User: The target is flavodoxin from Vibrio, or possibly one domain of it: MNHPLPSVIDDKNQWLLDQVNVEFPTKESLIGRDLYQTALTEKQYKMWSGDTSLAPVVDELYLVDFHRLTIMFSILQAKQWPAEQDQAHLIEFFTQIILSDAHQLYVGFHGNTPVTAAIVTDKDESVLISDIVIPPTDNAQFKSSFCQQILTLKENVNLDNLWVEV
The starting design is an 83-residue minibinder: SLEEDIEEYGEVIDRLIDLGKKLREGPDEEIEERFSKNKERKEHLSRRILRALLYVKDGEEYFRKIDEYDIKYAVYKREVLNQ

The predicted pose of the binder on its target:
């Protein structure tokens, strides 16, 4: 079944790409933005069909409200690119994020180690869970369980129009 | 310097909390303007601090001080949202 993709995807992408539209952006952050933008062309999305019986996959899950967590989020995201130079540029890009209520960043932990990350965008009666980072795993339900943990922590999520990056 | 930026960040956090509490007592264009300007300053300082922290060696003491201010602001925001 083909569902038209919701505008919340474009809203999130524009919001994130715009974080470096500041008076004096660093060259590194602009390179990181361009790397991120290139990767967007391959992203796919599906409607949430969640399984509420999934066991948790991270010990602790935090909304990013601290500078310390923003750095952990940025490092997790940047590791999606294999080249270390690209990772450095992407870390510069992601650390430009100004947090907003509409675009909430999450980091999940195993013990003291950050292992998962995601962005939740809630706009115009649509919800998107995107930029999902999970560790290598044989558990086919890991991503779904992580998303369920986010939804449990977050209040007032419109489950009828929830999209997840594949 | 990073130390000066962290010190100013703490001052901006205190101002934002104070101004935000006044705005909950009623709208005021002057206070809204000051809140907006301090929010812009917070964002600027956050970006500079984050960049500096990427390159600092043994930055745990800086993180602890910033955590103190981030906790203060998070507590304030939670009180506002629980209204």
């Amino acid at each position: 079944m083909n569902h038209p993709l919701p505008s919340v995807i474009d809203d999130k992408n524009q919001w994130l790409l715009d974080q470096v539209n500041v008076e004096f952006p660093t060259k590194e952050s602009l390179i990181g933005r361009d790397l991120y933008q290139t990767a967007l062309t391959e992203k796919q999305y599906k409607m949430w069909s969640g399984d509420t019986s999934l066991a948790p996959v991270v010990d602790e899950l935090y909304l990013v409200d601290f500078h310390r967590l923003t750095i952990m989020f940025s490092i997790l995201q940047a590791k999606q690119w294999p080249a270390e130079q690209d990772q450095a540029h992407l870390i510069e890009f992601f650390t430009q994020i100004i947090l907003s209520d509409a675009h909430q960043l999450y980091v999940g932990f195993h013990g003291n180690t950050p292992v998962t990350a995601a962005i939740v965008t809630d706009k115009d009666e649509s919800v998107l869970i995107s930029d999902i980072v999970i560790p290598p795993t044989d558990n086919a339900q890991f991503k779904s369980s992580f998303c369920q943990q986010i939804l449990t922590l977050k209040e007032n999520v419109n489950l009828d129009n929830l999209w997840v990056e594949v | 310097s990073l130390e000066e930026d962290i010190e100013e960040y703490g001052e901006v956090i205190d101002r934002l909390i104070d101004l935000g509490k006044k705005l909950r007592e009623g709208p005021d264009e002057e206070i809204e303007e000051r809140f907006s300007k301090n929010k812009e300053r917070k964002e600027h300082l956050s970006r500079r601090i984050l960049r500096a922290l990427l390159y600092v060696k043994d930055g745990e003491e800086y993180f602890r001080k910033i955590d103190e201010y981030d906790i203060k602001y998070a507590v304030y925001k939670r009180e506002v949202l629980n209204q």
Where do they meet?

Expert: All structures and binding effects here are computed rather than measured. The binder's second helix lays L50, L53 and L54 across a patch formed by target H67, T70, I71, I91 and T95, while its R47 reaches target Q19, V22, Q96 and I98, and its R51 pairs with target E92. The third helix meets target F66, H67 and R68. Both chains have an I71.

User: Call the best design so far the template. Does the F63->E candidate bind more tightly than the starting template?

Expert: No, it is predicted to bind far less tightly, so the template stays. Binder F63, on the third helix, rests against target R68 and I71. With glutamate, the binder cannot be placed reliably. A charged group is probably a poor substitute for a ring covering nonpolar surface.

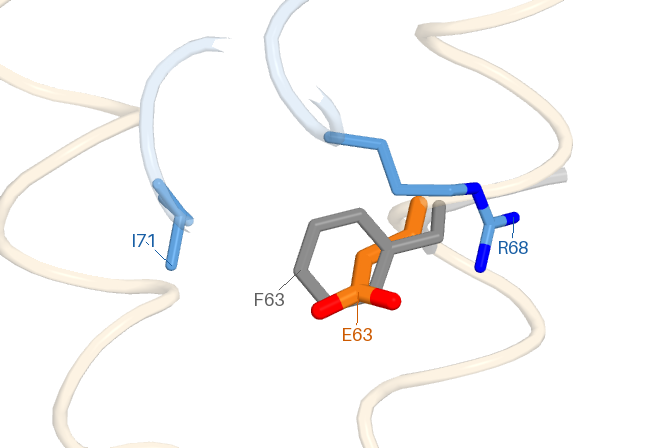
F63->E overlaid on the earlier pose, with the old side chain gray, the new one orange, and target R68 and I71 blue. Dashes in these pictures mark polar contacts in a single prediction; only those that persist from model to model count as bonds in the text.

User: Is L2->I + K57->E + Y69->H harmful or helpful?

Expert: Helpful, according to the prediction, and this becomes the template. The positions lie in the binder's first helix, a loop and the third helix, respectively. None touches the target consistently before or after, so the contacts do not explain the gain, and no single mutation can take the credit.

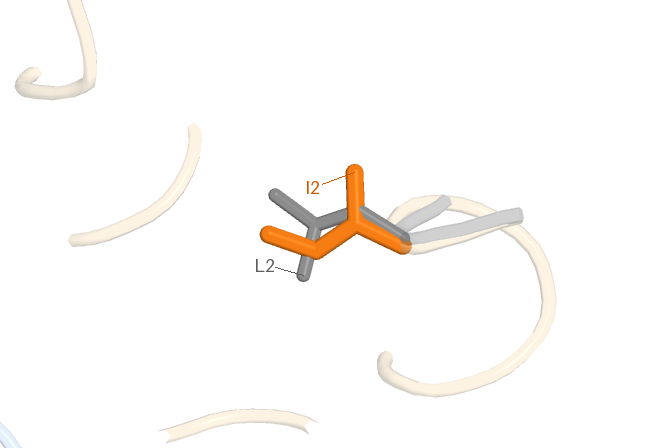
L2->I, with no target residue near enough to show.

User: Does I71->G strengthen or weaken the complex?

Expert: It does neither appreciably in the prediction, and the template keeps I71. This third-helix residue leans on target F66, which glycine only grazes. That contact appears dispensable.

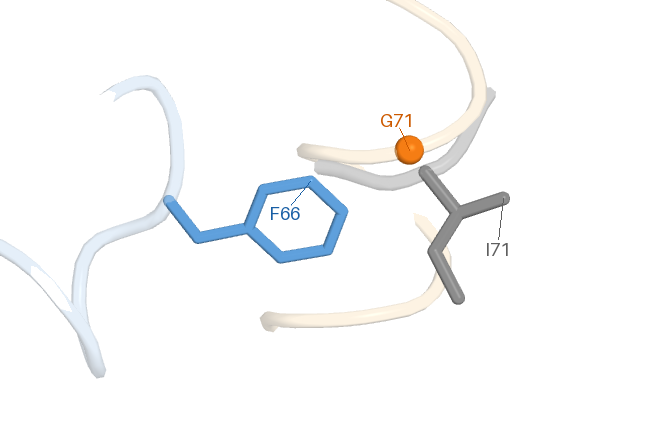
Binder I71->G beside target F66.

User: Identify the impact of E43->D + R51->W + E60->K on binding strength.

Expert: Predicted binding strength falls sharply, and the candidate is dropped. In the template, binder E43 touches target I98, binder R51 lies against target T26 and forms salt bridges with E28 and E92, and binder E60 pairs with target R68. The candidate has no dependable bound arrangement. Tryptophan removes a complementary charge, lysine could repel R68, and aspartate has less reach, but their effects cannot be separated.

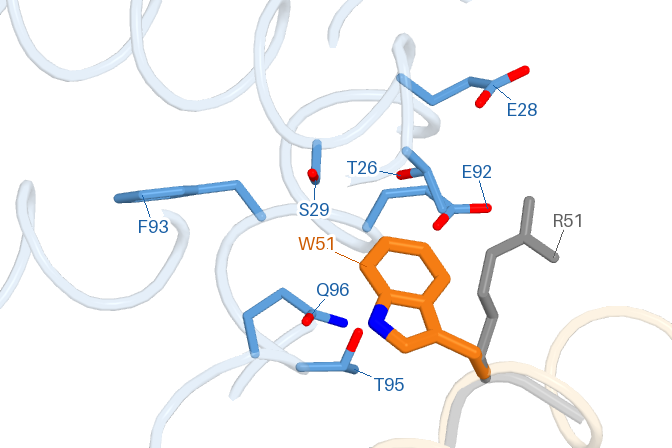
R51->W overlaid on the earlier pose, near target T26, E28 and E92.

User: Is L54->K expected to be affinity-enhancing or affinity-reducing?

Expert: Expected to be strongly reducing, so L54 stays. This second-helix leucine sits against target I91 and T95. Lysine still touches I91 and gains a salt bridge with target E92, but leaves T95. Binder R51 and Y55 also lose their packing against target T26 and E92, respectively. The new charge pair apparently cannot repay the disturbed fit.

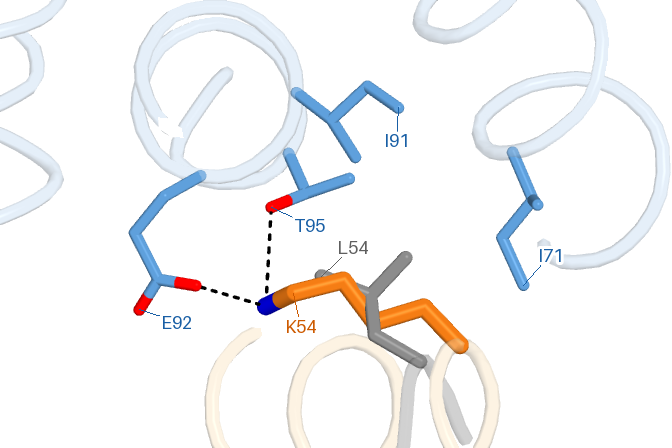
L54->K among target I71, I91, E92 and T95.

User: F63->E on the current template: keep or toss, binding-wise?

Expert: Toss; predicted binding worsens greatly. The binder's ring still covers target R68 and I71 in this template, and replacing it again leaves the docking uncertain. The mutations adopted away from the interface do not rescue it.

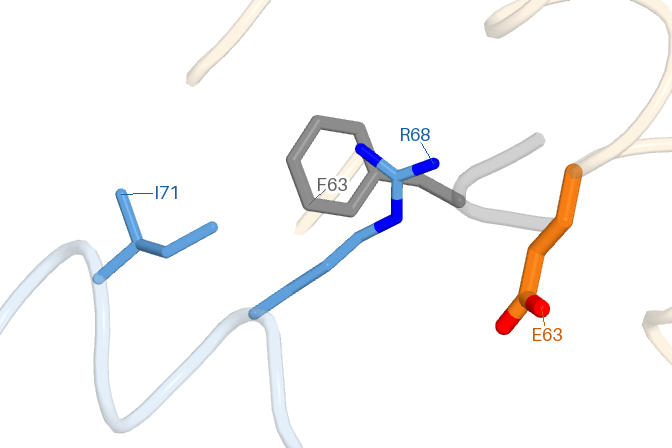
F63->E beside target R68 and I71.

User: Does the E43->Y + S46->A + I71->R candidate bind more tightly than the template?

Expert: No, far less tightly by prediction, and it is set aside. Binder E43 and I71 originally touch target I98 and F66, respectively, while binder S46 hydrogen-bonds to target H67. No trustworthy complex emerges for the candidate. Alanine cannot make serine's side-chain hydrogen bond, but the two bulkier replacements could also be responsible.

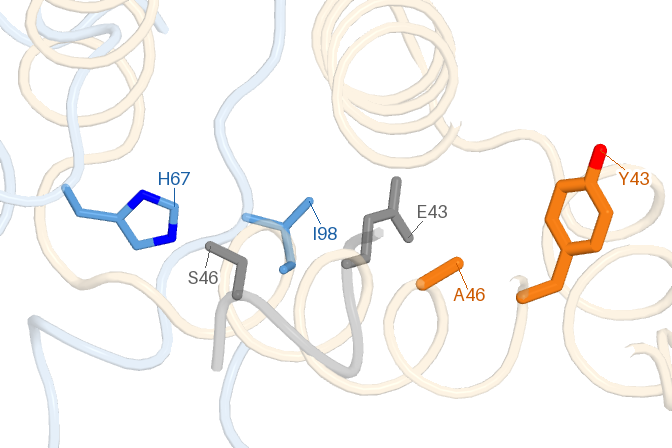
S46->A + E43->Y overlaid on the earlier pose, with target H67 and I98.

User: Is L50->I harmful or helpful?

Expert: Helpful, the prediction suggests, and I50 enters the template. Both side chains reach from the second helix to target H67, T70, I71 and T95, so the contacts alone do not explain the gain. Isoleucine is similarly hydrophobic but branches nearer the backbone, which may fit this patch more snugly.

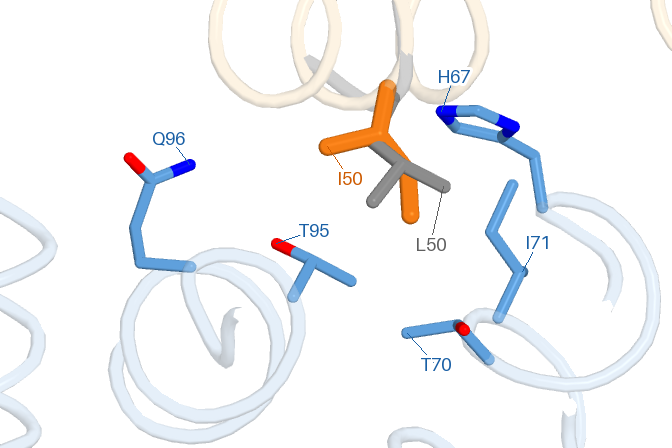
L50->I against target H67, T70, I71 and T95.

User: Does I50->N strengthen or weaken the complex?

Expert: It weakens the modelled complex, so I50 remains. Asparagine keeps contact with target I71 and T95 and hydrogen-bonds to the T95 backbone, but loses H67 and T70. Binder R47 also gains a backbone hydrogen bond with target Q96. Nonpolar coverage seems worth more here than those added bonds, perhaps because burying an amide means stripping away its water.

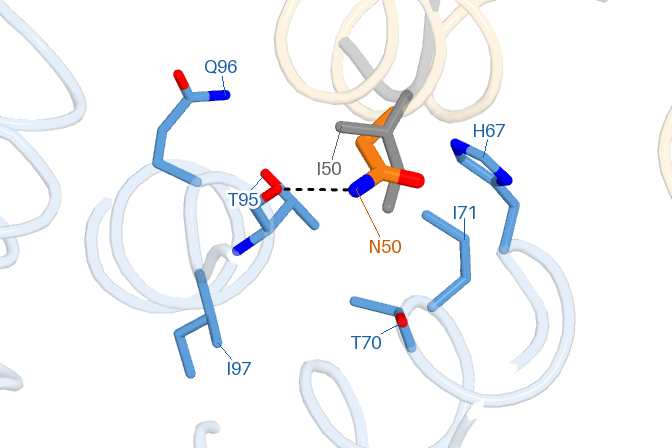
I50->N near target H67, T70, I71, T95 and Q96.

User: Identify the impact of K21->E + I50->N + F63->E on binding strength.

Expert: Computed binding strength drops steeply, and the template is unchanged. Binder K21, on the first helix, has no lasting target contact, whereas I50 and F63 both press on target I71 and its neighbors. The candidate's placement is unresolved. The mutations at 50 and 63 are each unfavorable alone, making them the likely causes.

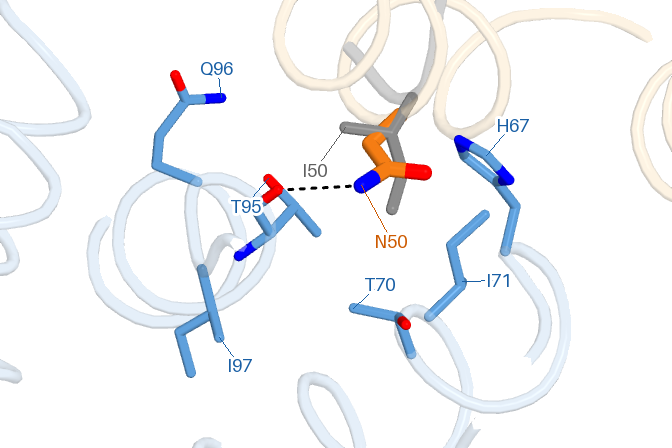
The I50->N part of this candidate, with target H67, T70, I71 and T95.

User: With I50 in place, is F63->E alone expected to enhance or reduce affinity?

Expert: Expected to reduce it greatly, so F63 is retained. Here glutamate stays against target R68 but loses target I71. Binder E60 also loses its salt bridge to R68, and binder D67 its contact with target F66. An acid next to arginine might look attractive, yet the ring seems to support a wider set of interactions.

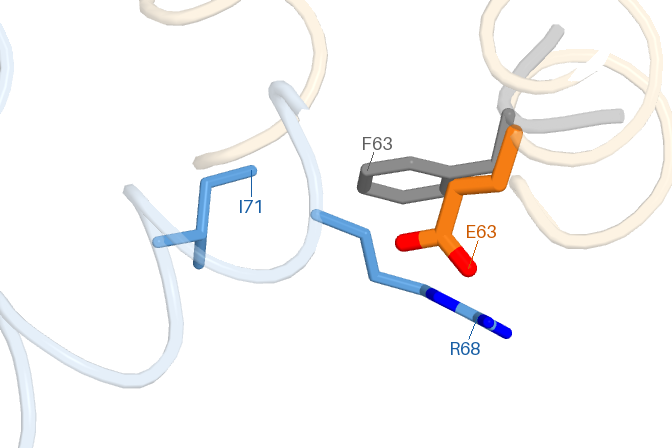
F63->E with target R68 and I71.

User: E79->L: keep or toss, binding-wise?

Expert: Either; predicted binding is about the same, and the template keeps E79. Neither side chain at this third-helix position engages the target steadily, which fits the lack of effect.

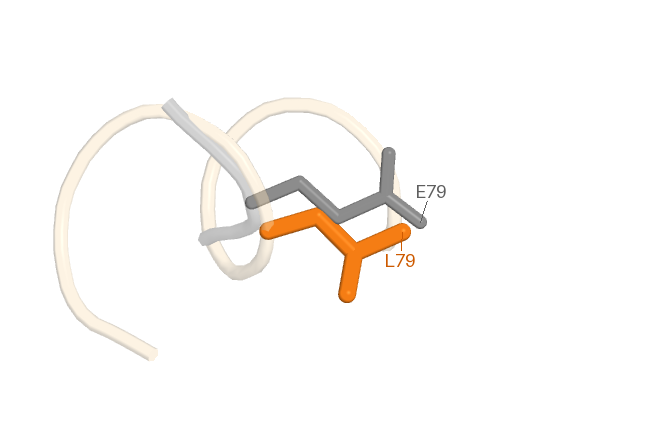
E79->L, with no target residue within drawing range.

User: Does the R47->Y candidate bind more tightly than the template?

Expert: No, it is predicted to bind much less tightly, and R47 stays. From the second helix, arginine hydrogen-bonds to the backbones of target Q19 and Q96 and lies along V22, Q96 and I98. Tyrosine touches and hydrogen-bonds to Q96 alone. Binder R51 and Y55 also lose packing against target T26 and E92, respectively. A rigid ring probably cannot match arginine's reach and its several hydrogen-bond donors.

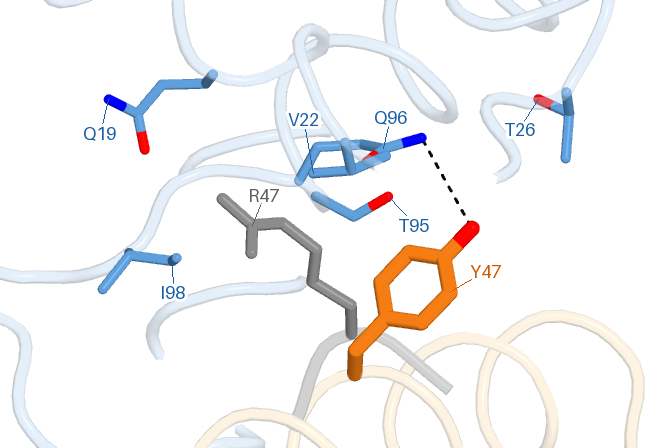
R47->Y among target Q19, V22, Q96 and I98.

User: Is D67->E + I71->T + A74->R harmful or helpful?

Expert: Harmful, by prediction, so none of these third-helix mutations is adopted. Binder E67 preserves the contact with target F66 and the salt bridge with R68, adding packing against R68. Binder T71 only brushes F66, where isoleucine rests against it. Binder R74 reaches F66 and forms a salt bridge with target D65, which alanine hardly meets. The contacts do not clearly explain the loss, especially since glycine is tolerated at binder position 71.

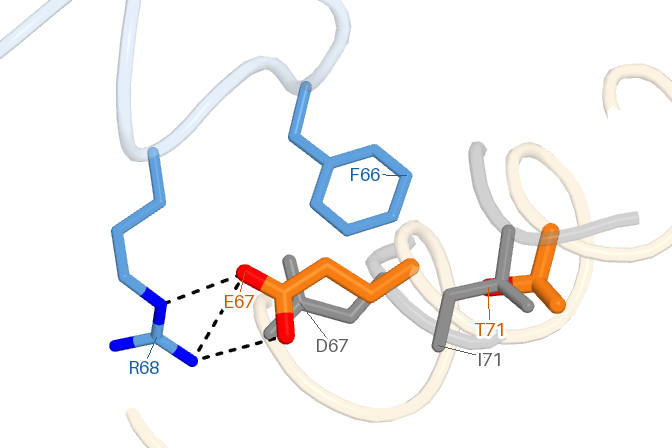
D67->E + I71->T beside target F66 and R68.

User: Does D14->E + I50->N + F63->E strengthen or weaken the complex?

Expert: It greatly weakens the predicted complex, and the template stands. Binder position 14, on the first helix, has no steady target contact either way. Binder N50 touches target H67 and T95 and bonds to the T95 backbone, but gives up T70 and I71. Binder E63 keeps only target R68, which loses its salt bridge with binder E60. Binder R51 gains a salt bridge to target E28 and packing on E92, apparently too little to offset the lost hydrophobic contacts.

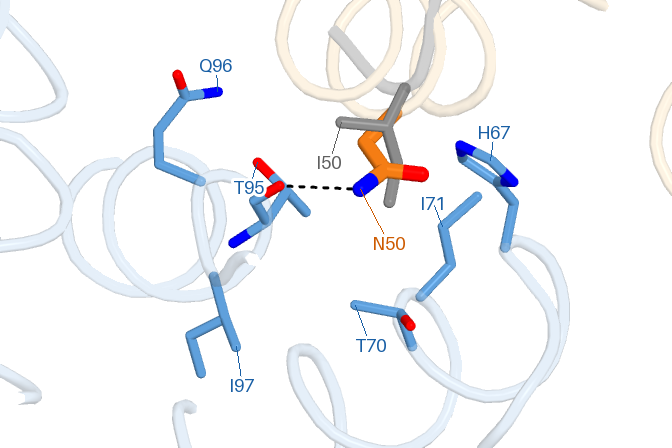
I50->N amid target H67, T70, I71 and T95.

User: Identify the impact of A74->N on binding strength.

Expert: Predicted binding strength increases, and this becomes the template. Where alanine scarcely reaches target D65, asparagine rests against it and hydrogen-bonds to both its backbone and its side chain. Elsewhere, binder R51 gains a salt bridge to target E28 and packing on E92, and binder D70 settles against target H67. A short amide seems well suited to this polar target loop.

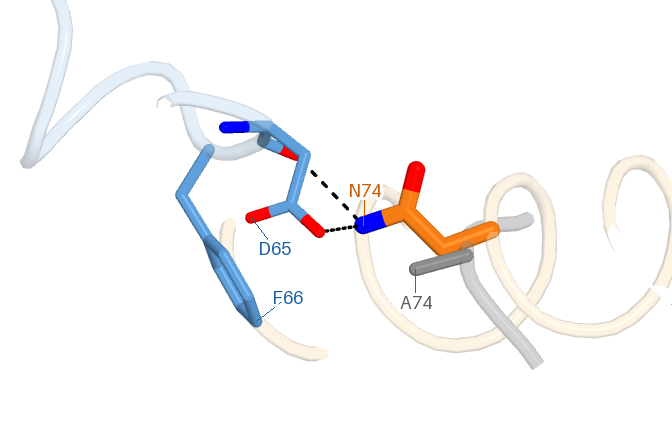
A74->N beside target D65 and F66.

User: Which design is best overall?

Expert: The one carrying L2->I + L50->I + K57->E + Y69->H + A74->N. It is predicted to bind far better than the start, and its interface is modelled with confidence.

Its sequence is: SIEEDIEEYGEVIDRLIDLGKKLREGPDEEIEERFSKNKERKEHLSRRIIRALLYVEDGEEYFRKIDEHDIKYNVYKREVLNQ

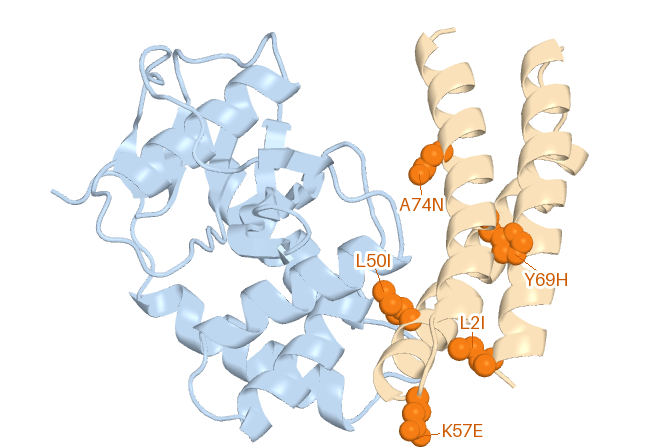
The final complex, with the target pale blue, the binder pale orange, and side chains that differ from the start as orange spheres.

User: What does this target want from a binder?

Expert: The predictions favor a hydrophobic center over target I71 and its neighbors: isoleucine at binder position 50, leucine at 54 and phenylalanine at 63. Around it, they favor arginine at 47, spanning target Q19 to I98, and asparagine at 74, bonding to target D65.

The best design also keeps binder R51 opposite target E28 and E92, binder E60 and D67 opposite target R68, and binder S46 and D70 bonded to target H67, though none is tested alone. Binder positions 71 and 79 tolerate glycine and leucine, respectively.

The predictions argue against tyrosine at 47 and against polar or charged replacements in the center, even when those offer a new hydrogen bond or salt bridge.